# A nanobody against an archaeal ASCH domain

The target, an ASCH domain-containing protein from Archaea: MRFDVECVKQCLIEKGKVFTVRSYCLANANVYVDGVGICRRIRGFEVKQKSDLKKFVKLSGFGSVEEWWDKVSEFYGNKRKWLYLVKRL

The starting nanobody (VHH): QVKLEESGGGSVQAGGSLRLSCAASGHTGKYPVMGWFRQVPGKEREGVARIFIIPDIAWYADSVRDRFTISQDNAKNTVYLQMNSLKLEDTAIYYCTLLIDREGSPSGDYEVWGQGTQVTVSS

Predicted structure:
């Protein structure tokens, strides 16, 4: 599983878990994260708007929901998106 | 295997409150996400609230935000939905849901659904 945004990867390293957004709906799985090791990706729910992320910001690596949403919009635009919890095993 | 038992539904006047409960039983110990959906007959199910059990963080649909609160009693494998300031449009069948994680497998999950409990809001 690839983390191209450094603050997200750093959150996973420091806190052992991170919330992240992807453009595919995927079942739970073991994933390898470079520089971290084996993690578990846990499927959450579809993200339709910025307010859906507000409660998760403190475990996202972003400083605000606005910063997080700007990055999500940059990567995925109007595509359907899902929230995942990734935790280090 | 895993069973969900919903309770707390019923009839209430607009502006009132109800508390729904959902207890999970069975031999799996790994359900990282629980929540509530609702369905008005003839319409698709819609998500109401979801909670990641760890780290105890919840999502709410905009239509219920600030009126509904999902909470958990992890020792009892139970989640609750406190529904305040109920409106006519909250009338629906409410379903408890639970995502089972197959942590021992390289990949896999499945969702379990309760049988539903009727909530009726009248003026």
């Amino acid at each position: 599983m690839r983390f191209d945004v450094e603050c997200v990867k750093q959150c996973l390293i420091e806190k052992g878990k991170v919330f992240t957004v992807r453009s595919y709906c995927l079942a739970n799985a073991n994933v390898y994260v470079d520089g971290v090791g084996i993690c578990r990706r846990i499927r959450g729910f579809e993200v339709k708007q910025k307010s859906d992320l507000k409660k998760f910001v403190k475990l996202s690596g972003f400083g605000s929901v606005e910063e997080w949403w700007d990055k999500v919009s940059e990567f995925y635009g109007n595509k359907r998106k899902w929230l995942y919890l990734v935790k280090r095993l | 295997q895993v069973k969900l038992e919903e309770s707390g539904g019923g009839s209430v006047q607009a502006g009132g409150s109800l508390r729904l409960s959902c207890a999970a039983s069975g031999h799996t110990g790994k359900y990282p996400v629980m929540g509530w959906f609702r369905q008005v007959p003839g319409k698709e199910r819609e998500g109401v609230a979801r909670i990641f059990i760890i780290p105890d963080i919840a999502w709410y649909a905009d239509s219920v935000r600030d009126r509904f609160t999902i909470s958990q009693d992890n020792a009892k494998n139970t989640v609750y939905l406190q529904m305040n300031s109920l409106k006519l449009e909250d009338t629906a069948i409410y379903y408890c849901t639970l995502l089972i994680d197959r942590e021992g497998s390289p990949s896999g999950d499945y969702e379990v659904w309760g049988q539903g409990t009727q909530v009726t809001v009248s003026s």

The site has a hydrophobic patch and a polar region. The binder's CDR2 loop covers the patch, formed by target F19, F45, L83 and L85 on strands and F56 on a helix. Its CDR3 loop meets the polar region around target N28, N30, R40 and R43, while CDR1 lies against target I42.

Structures and binding effects here are computed rather than measured, so they may be mistaken. Numbering runs sequentially along each chain, with no antibody scheme. Every swap is made in the binder, starting from the best design so far, called the reference.

## CDR2 and the loops near target R40 and I42

Is the design with A to M at position 58 a stronger or weaker binder than the starting reference?

Prediction: Far weaker. Binder A58 only grazes target K55 and F56, yet with methionine the nanobody cannot be placed reliably. The position may suit a small side chain, though such light contacts do not explain the loss.

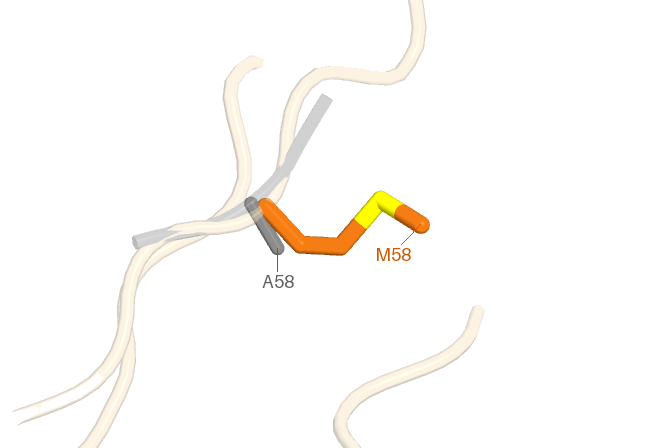
A to M at position 58, overlaid on the earlier pose, with the old side chain gray, the new one orange and no target residue (blue in other close-ups) near enough to draw. These views use one predicted model apiece and draw its polar contacts as dashes; some don't hold up in repeat predictions, and the text doesn't count them.

What does D to N at position 101 do to complex formation?

Prediction: Complex formation is strongly disfavoured. Binder D101 rests against target N28, hydrogen-bonds to it and forms a salt bridge with target R40. Asparagine has nearly the same shape but is neutral, and it yields no dependable pose, which suggests that the negative charge matters.

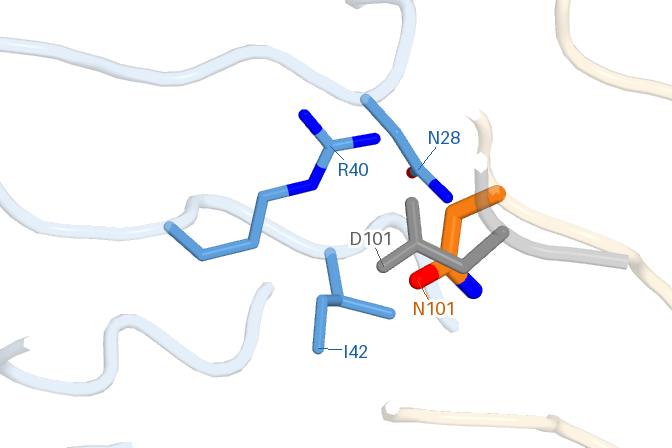
D to N at position 101, with target N28, R40 and I42.

So if I introduce P to S at position 32, I to V at 100 and R to Y at 102, does binding go down?

Prediction: No, it goes up, and this design becomes the reference. Binder S32 gives up proline's contact with target I42, while position 100 has no lasting contact before or after. Binder Y102 keeps the backbone hydrogen bond to target R40. Removing a positive charge near that arginine may help, as may the loss of a like-charge approach between binder D62 and target D52, but no single swap can be credited.

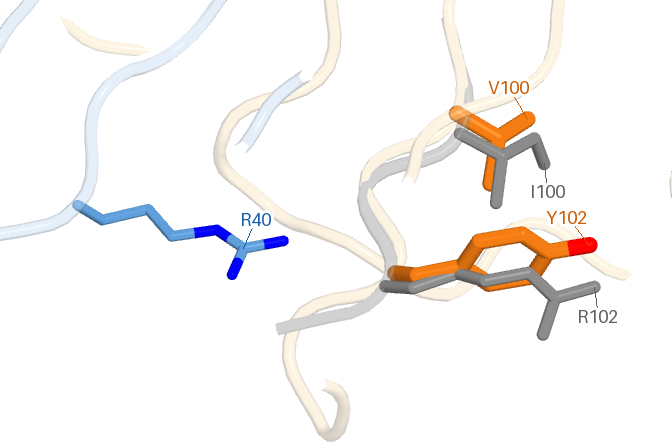
R to Y at position 102 and I to V at 100, with target R40.

Could you tell me whether W to T at position 59 with D to W at 101 loses or gains affinity?

Prediction: It loses a great deal, and no convincing complex emerges. Binder W59 lies against target F45, D52 and F56 and hydrogen-bonds to D52, a surface threonine is probably too small to cover. Tryptophan at 101 also puts bulk in place of the charge paired with target R40.

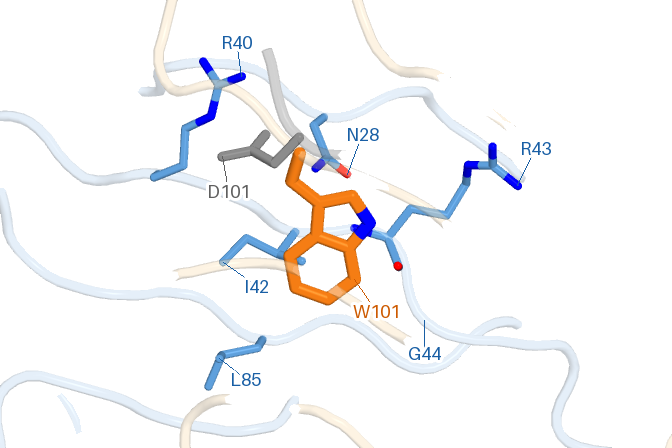
D to W at position 101, overlaid on the earlier pose, near target N28, R40, I42 and R43.

Is a design with V to T at position 33, D to N at 101 and P to E at 106 stronger or weaker than the reference?

Prediction: Much weaker, with no reliable placement. In the reference, binder V33 brushes target I42 and R43, and the backbone of P106 bonds to target N30 and R40. Asparagine at 101 is already damaging alone, so it could account for this result without the other swaps.

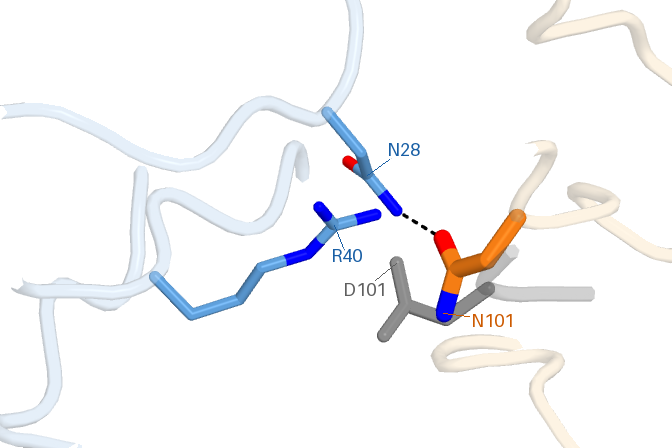
D to N at position 101, with target N28 and R40.

How does A to V at position 58 affect complex formation?

Prediction: It is heavily disfavoured. Alanine's faint contact with target K55 and F56 gives way to an uncertain pose. Valine is only modestly larger, so the position appears sensitive even to a little branched bulk.

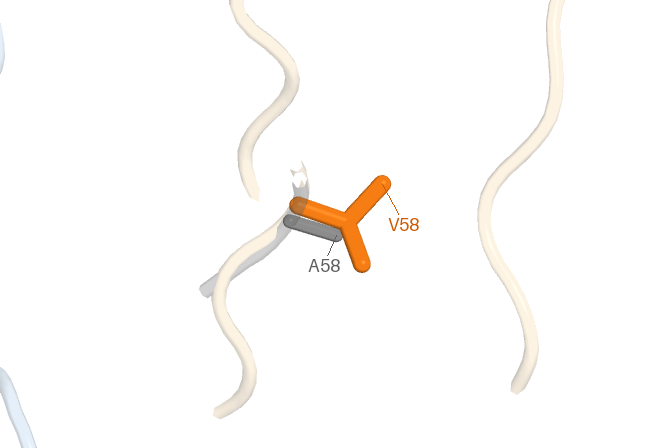
A to V at position 58, with no target residue near enough to draw.

If I swap P to L at position 106, does binding drop?

Prediction: No, it holds about steady, and the reference keeps proline. The backbone bonds from binder P106 to target N30 and R40 disappear, and leucine merely skims R40. Those particular bonds seem dispensable.

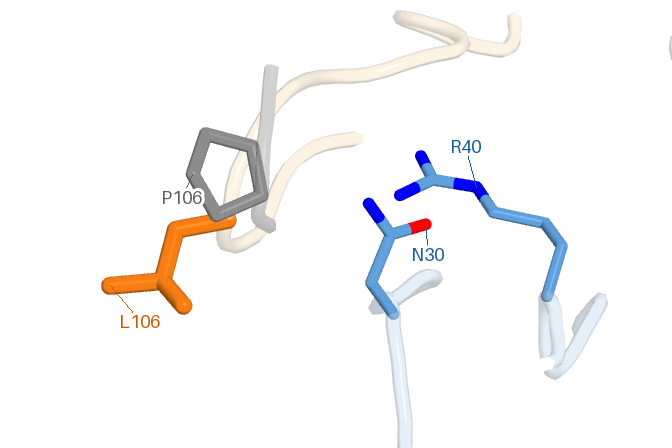
P to L at position 106, with target N30 and R40.

## The hydrophobic patch and the CDR3 backbone

Does combining Y to F at position 31, F to A at 52 and G to Q at 108 lose or gain affinity?

Prediction: It loses heavily, leaving no trustworthy pose. Binder F52 nestles among target F19, G44, F45, F56, L83 and L85, a space alanine would probably leave unfilled. The design also removes the hydroxyl of binder Y31, a residue that hydrogen-bonds to target K87, and replaces G108, whose backbone pairs with target N28. Any of these could contribute.

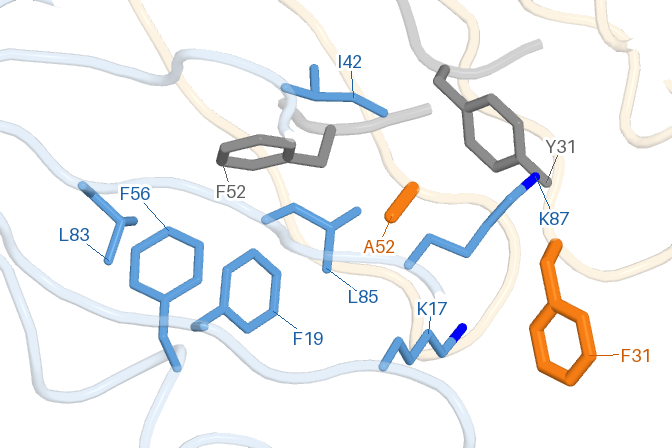
F to A at position 52 and Y to F at 31, near target F19, I42, F56, L83, L85 and K87.

Does R to L at position 50 make a stronger or weaker binder?

Prediction: A far weaker one. Binder R50 leans on target F45, whereas the leucine design finds no clear placement. Arginine's long reach and flat, charged tip may suit an aromatic neighbour better than a shorter hydrophobic branch does.

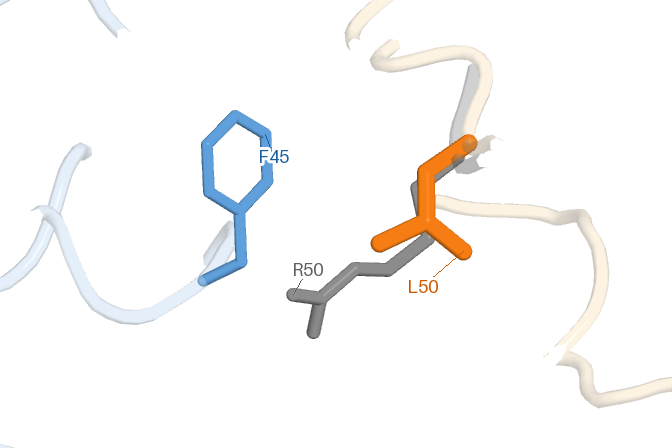
R to L at position 50, overlaid on the earlier pose, with target F45.

What happens to complex formation with F to M at position 52 and G to E at 108?

Prediction: It is strongly disfavoured, and the pose is unresolved. Methionine is hydrophobic but lacks the flat ring that binder F52 sets into the patch. Glutamate may restrict the backbone where G108 bonds to target N28. The two effects cannot be separated.

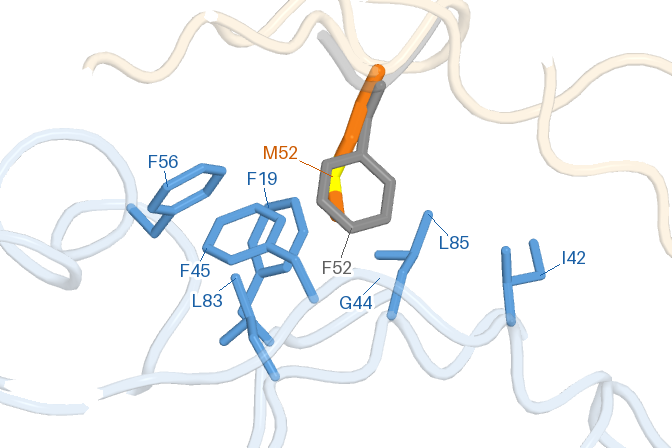
F to M at position 52, overlaid on the earlier pose, near target F19, F45, F56, L83 and L85.

So with P to Y at position 55, Y to Q at 102 and G to S at 108, does binding go down?

Prediction: Yes, sharply, with no credible pose. Binder P55 fits against target K17, F19 and L59, where tyrosine may be too large. Positions 102 and 108 reach target R40 and N28 through their backbones, so any harm there might come from altered loop shape.

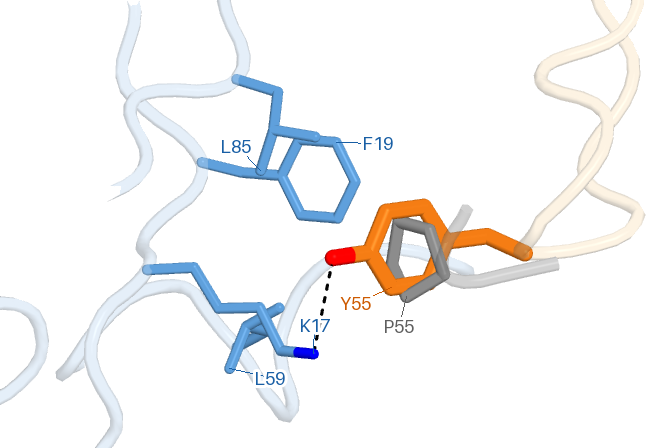
P to Y at position 55, with target K17, F19, L59 and L85.

Could you say whether R to F at position 50 with L to E at 99 loses or gains affinity?

Prediction: It loses a lot, and the complex becomes uncertain. The reference sets binder R50 against target F45 and binder L99 against target R43. Ring stacking and a salt bridge are chemically plausible replacements, but these partners may not meet at a useful angle.

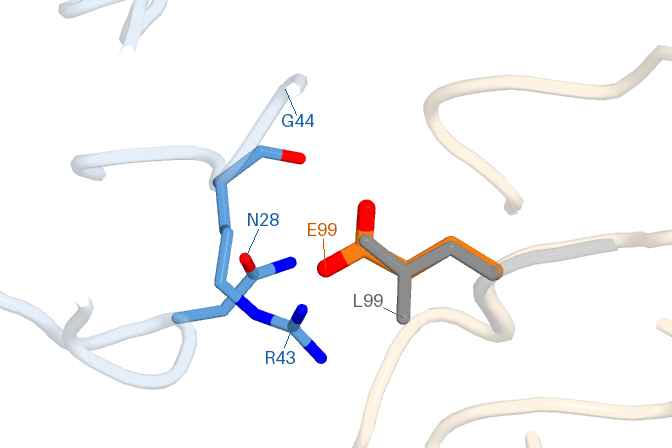
L to E at position 99, overlaid on the earlier pose, with target N28, R43 and G44.

## The polar region and the rim of the site

Is the design with S to K at position 105 stronger or weaker than the reference?

Prediction: Stronger, and it becomes the new reference. Binder K105 makes the same backbone hydrogen bond to target R40 as serine does. Its side chain gains no partner, so the contacts leave the improvement unexplained.

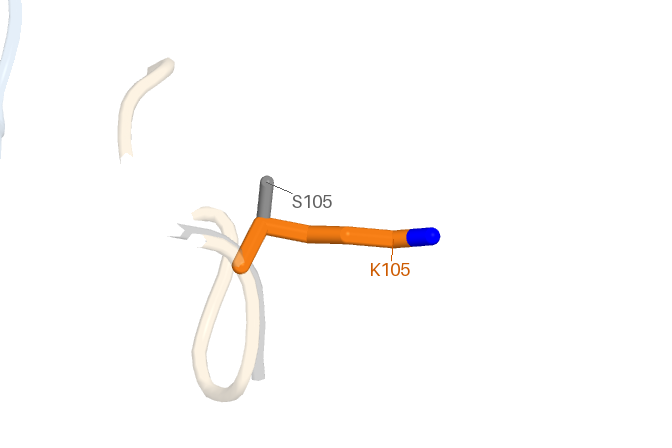
S to K at position 105, with no target residue near enough to draw.

How does complex formation respond to V to T at position 33, G to D at 108 and D to S at 109?

Prediction: It is disfavoured. Binder T33 gains a hydrogen bond to the backbone of target R43, but D108 loses glycine's bond to target N28. Binder S109 still bonds to the N28 backbone, while giving up aspartate's packing against target A27 and N28 and its salt bridge with R43.

Elsewhere, binder E111 pairs with target R43, and binder R50 bonds to the backbone of target G44. Binder F52 trades target F45 for I42, and binder P55 leaves target K17 and F19. The new contacts apparently do not repay the losses.

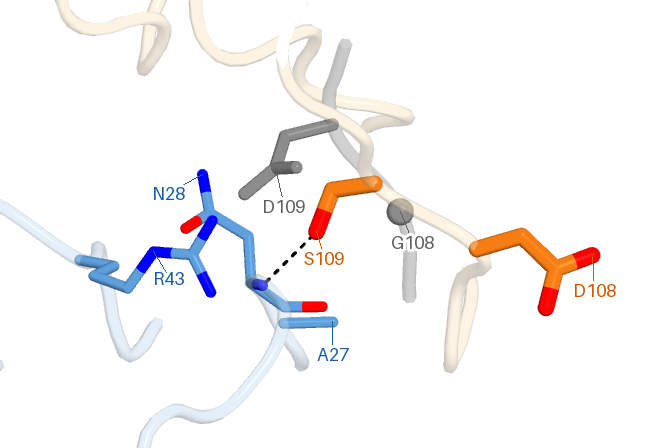
D to S at position 109 and G to D at 108, with target A27, N28 and R43.

If I introduce A to Q at position 58, does binding fall?

Prediction: Yes, it drops. Glutamine grazes target K55 and F56 just as alanine does, and binder I57 gains contact with target F19. These contacts do not explain the drop, although it fits a preference for a small residue.

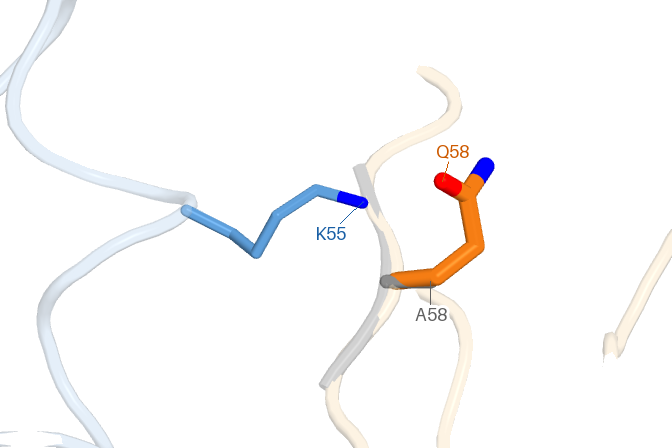
A to Q at position 58, with target K55.

Is affinity lost or gained with F to M at position 52 and P to V at 55?

Prediction: Much is lost, and no dependable pose remains. Both swaps keep hydrophobic character but remove a ring that lies against target F19 and its neighbours. The patch may need a particular shape, though neither swap is tested alone.

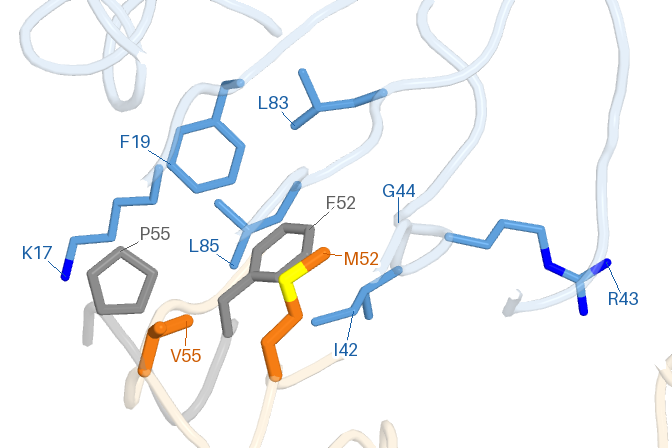
F to M at position 52 and P to V at 55, near target K17, F19, L83 and L85.

Do Y to Q at position 31 and Y to E at 110 give a stronger or weaker binder?

Prediction: A stronger one, which takes over as the reference. Binder Q31 loses tyrosine's contacts with target I42 and K87, and position 110 has no stable contact in either form. The benefit may be indirect: binder E103 now forms a salt bridge with target K87, binder S107 bonds to the backbone of target N28, and the backbone of binder G108 bonds to target R40. Either swap could be responsible.

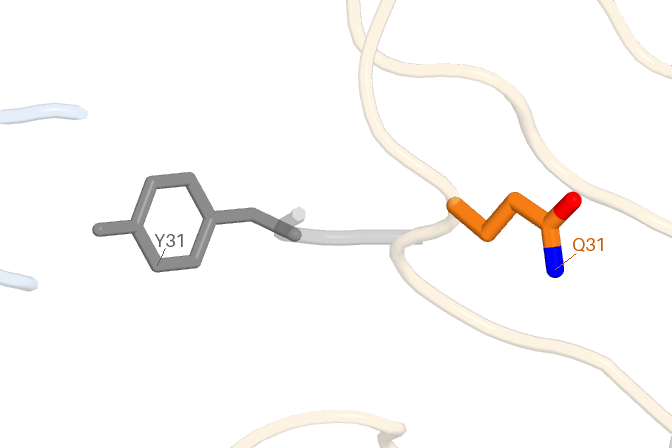
Y to Q at position 31, with the old binder overlaid on the new pose and no target residue near enough to draw.

What do P to Y at position 55, A to F at 58 and P to Q at 106 do to complex formation?

Prediction: It is strongly disfavoured, so the reference stands. Binder Q106 keeps proline's backbone bonds and adds a hydrogen bond to the backbone of target N30. However, binder Y55 exchanges target F19 and L59 for L85 while keeping K17, and binder F58 only brushes target K55. Binder F52 and I57 lose target L85 and K55 respectively, suggesting that the added bulk unsettles CDR2.

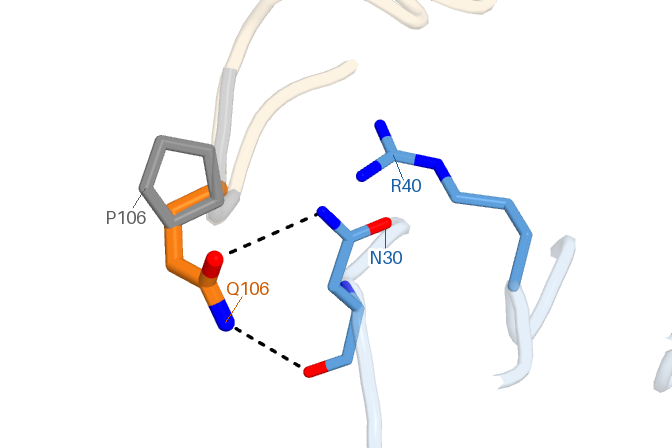
P to Q at position 106, with target N30 and R40.

## The whole interface

The best design overall carries Y to Q at position 31, P to S at 32, I to V at 100, R to Y at 102, S to K at 105 and Y to E at 110. It is predicted to bind far better than the start, with a confidently modelled interface.

Its sequence: QVKLEESGGGSVQAGGSLRLSCAASGHTGKQSVMGWFRQVPGKEREGVARIFIIPDIAWYADSVRDRFTISQDNAKNTVYLQMNSLKLEDTAIYYCTLLVDYEGKPSGDEEVWGQGTQVTVSS

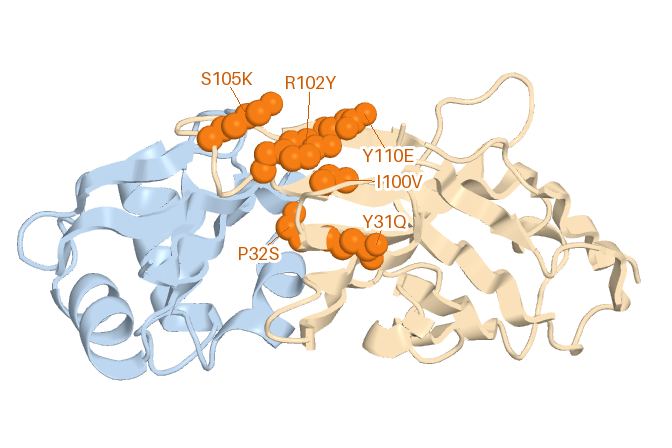
The final complex, with the target pale blue, the binder pale orange and side chains that differ from the start as orange spheres.

At the hydrophobic patch, the predictions favour keeping the binder's CDR2 intact: aromatic F52 and W59, compact P55, hydrophobic I57, small A58, and R50 against target F45. Single swaps support this at positions 50 and 58, while the rest relies on combined swaps or contacts alone.

In the polar region, they favour acidic binder side chains facing the target's basic ones: D101 with R40 most clearly, then D109 with R43 and E103 with K87. Binder L99 also rests on target R43, and the CDR3 backbone bonds to target N28, N30 and R40. Glycine looks safest at 108, though it is only ever replaced alongside other residues.

The predicted gains come from swaps in CDR1 and at CDR3 positions whose side chains make no lasting target contact. The changes to avoid are enlarging position 58, replacing R50, removing the charge at 101, and giving up CDR2's close fit for extra hydrogen bonds elsewhere.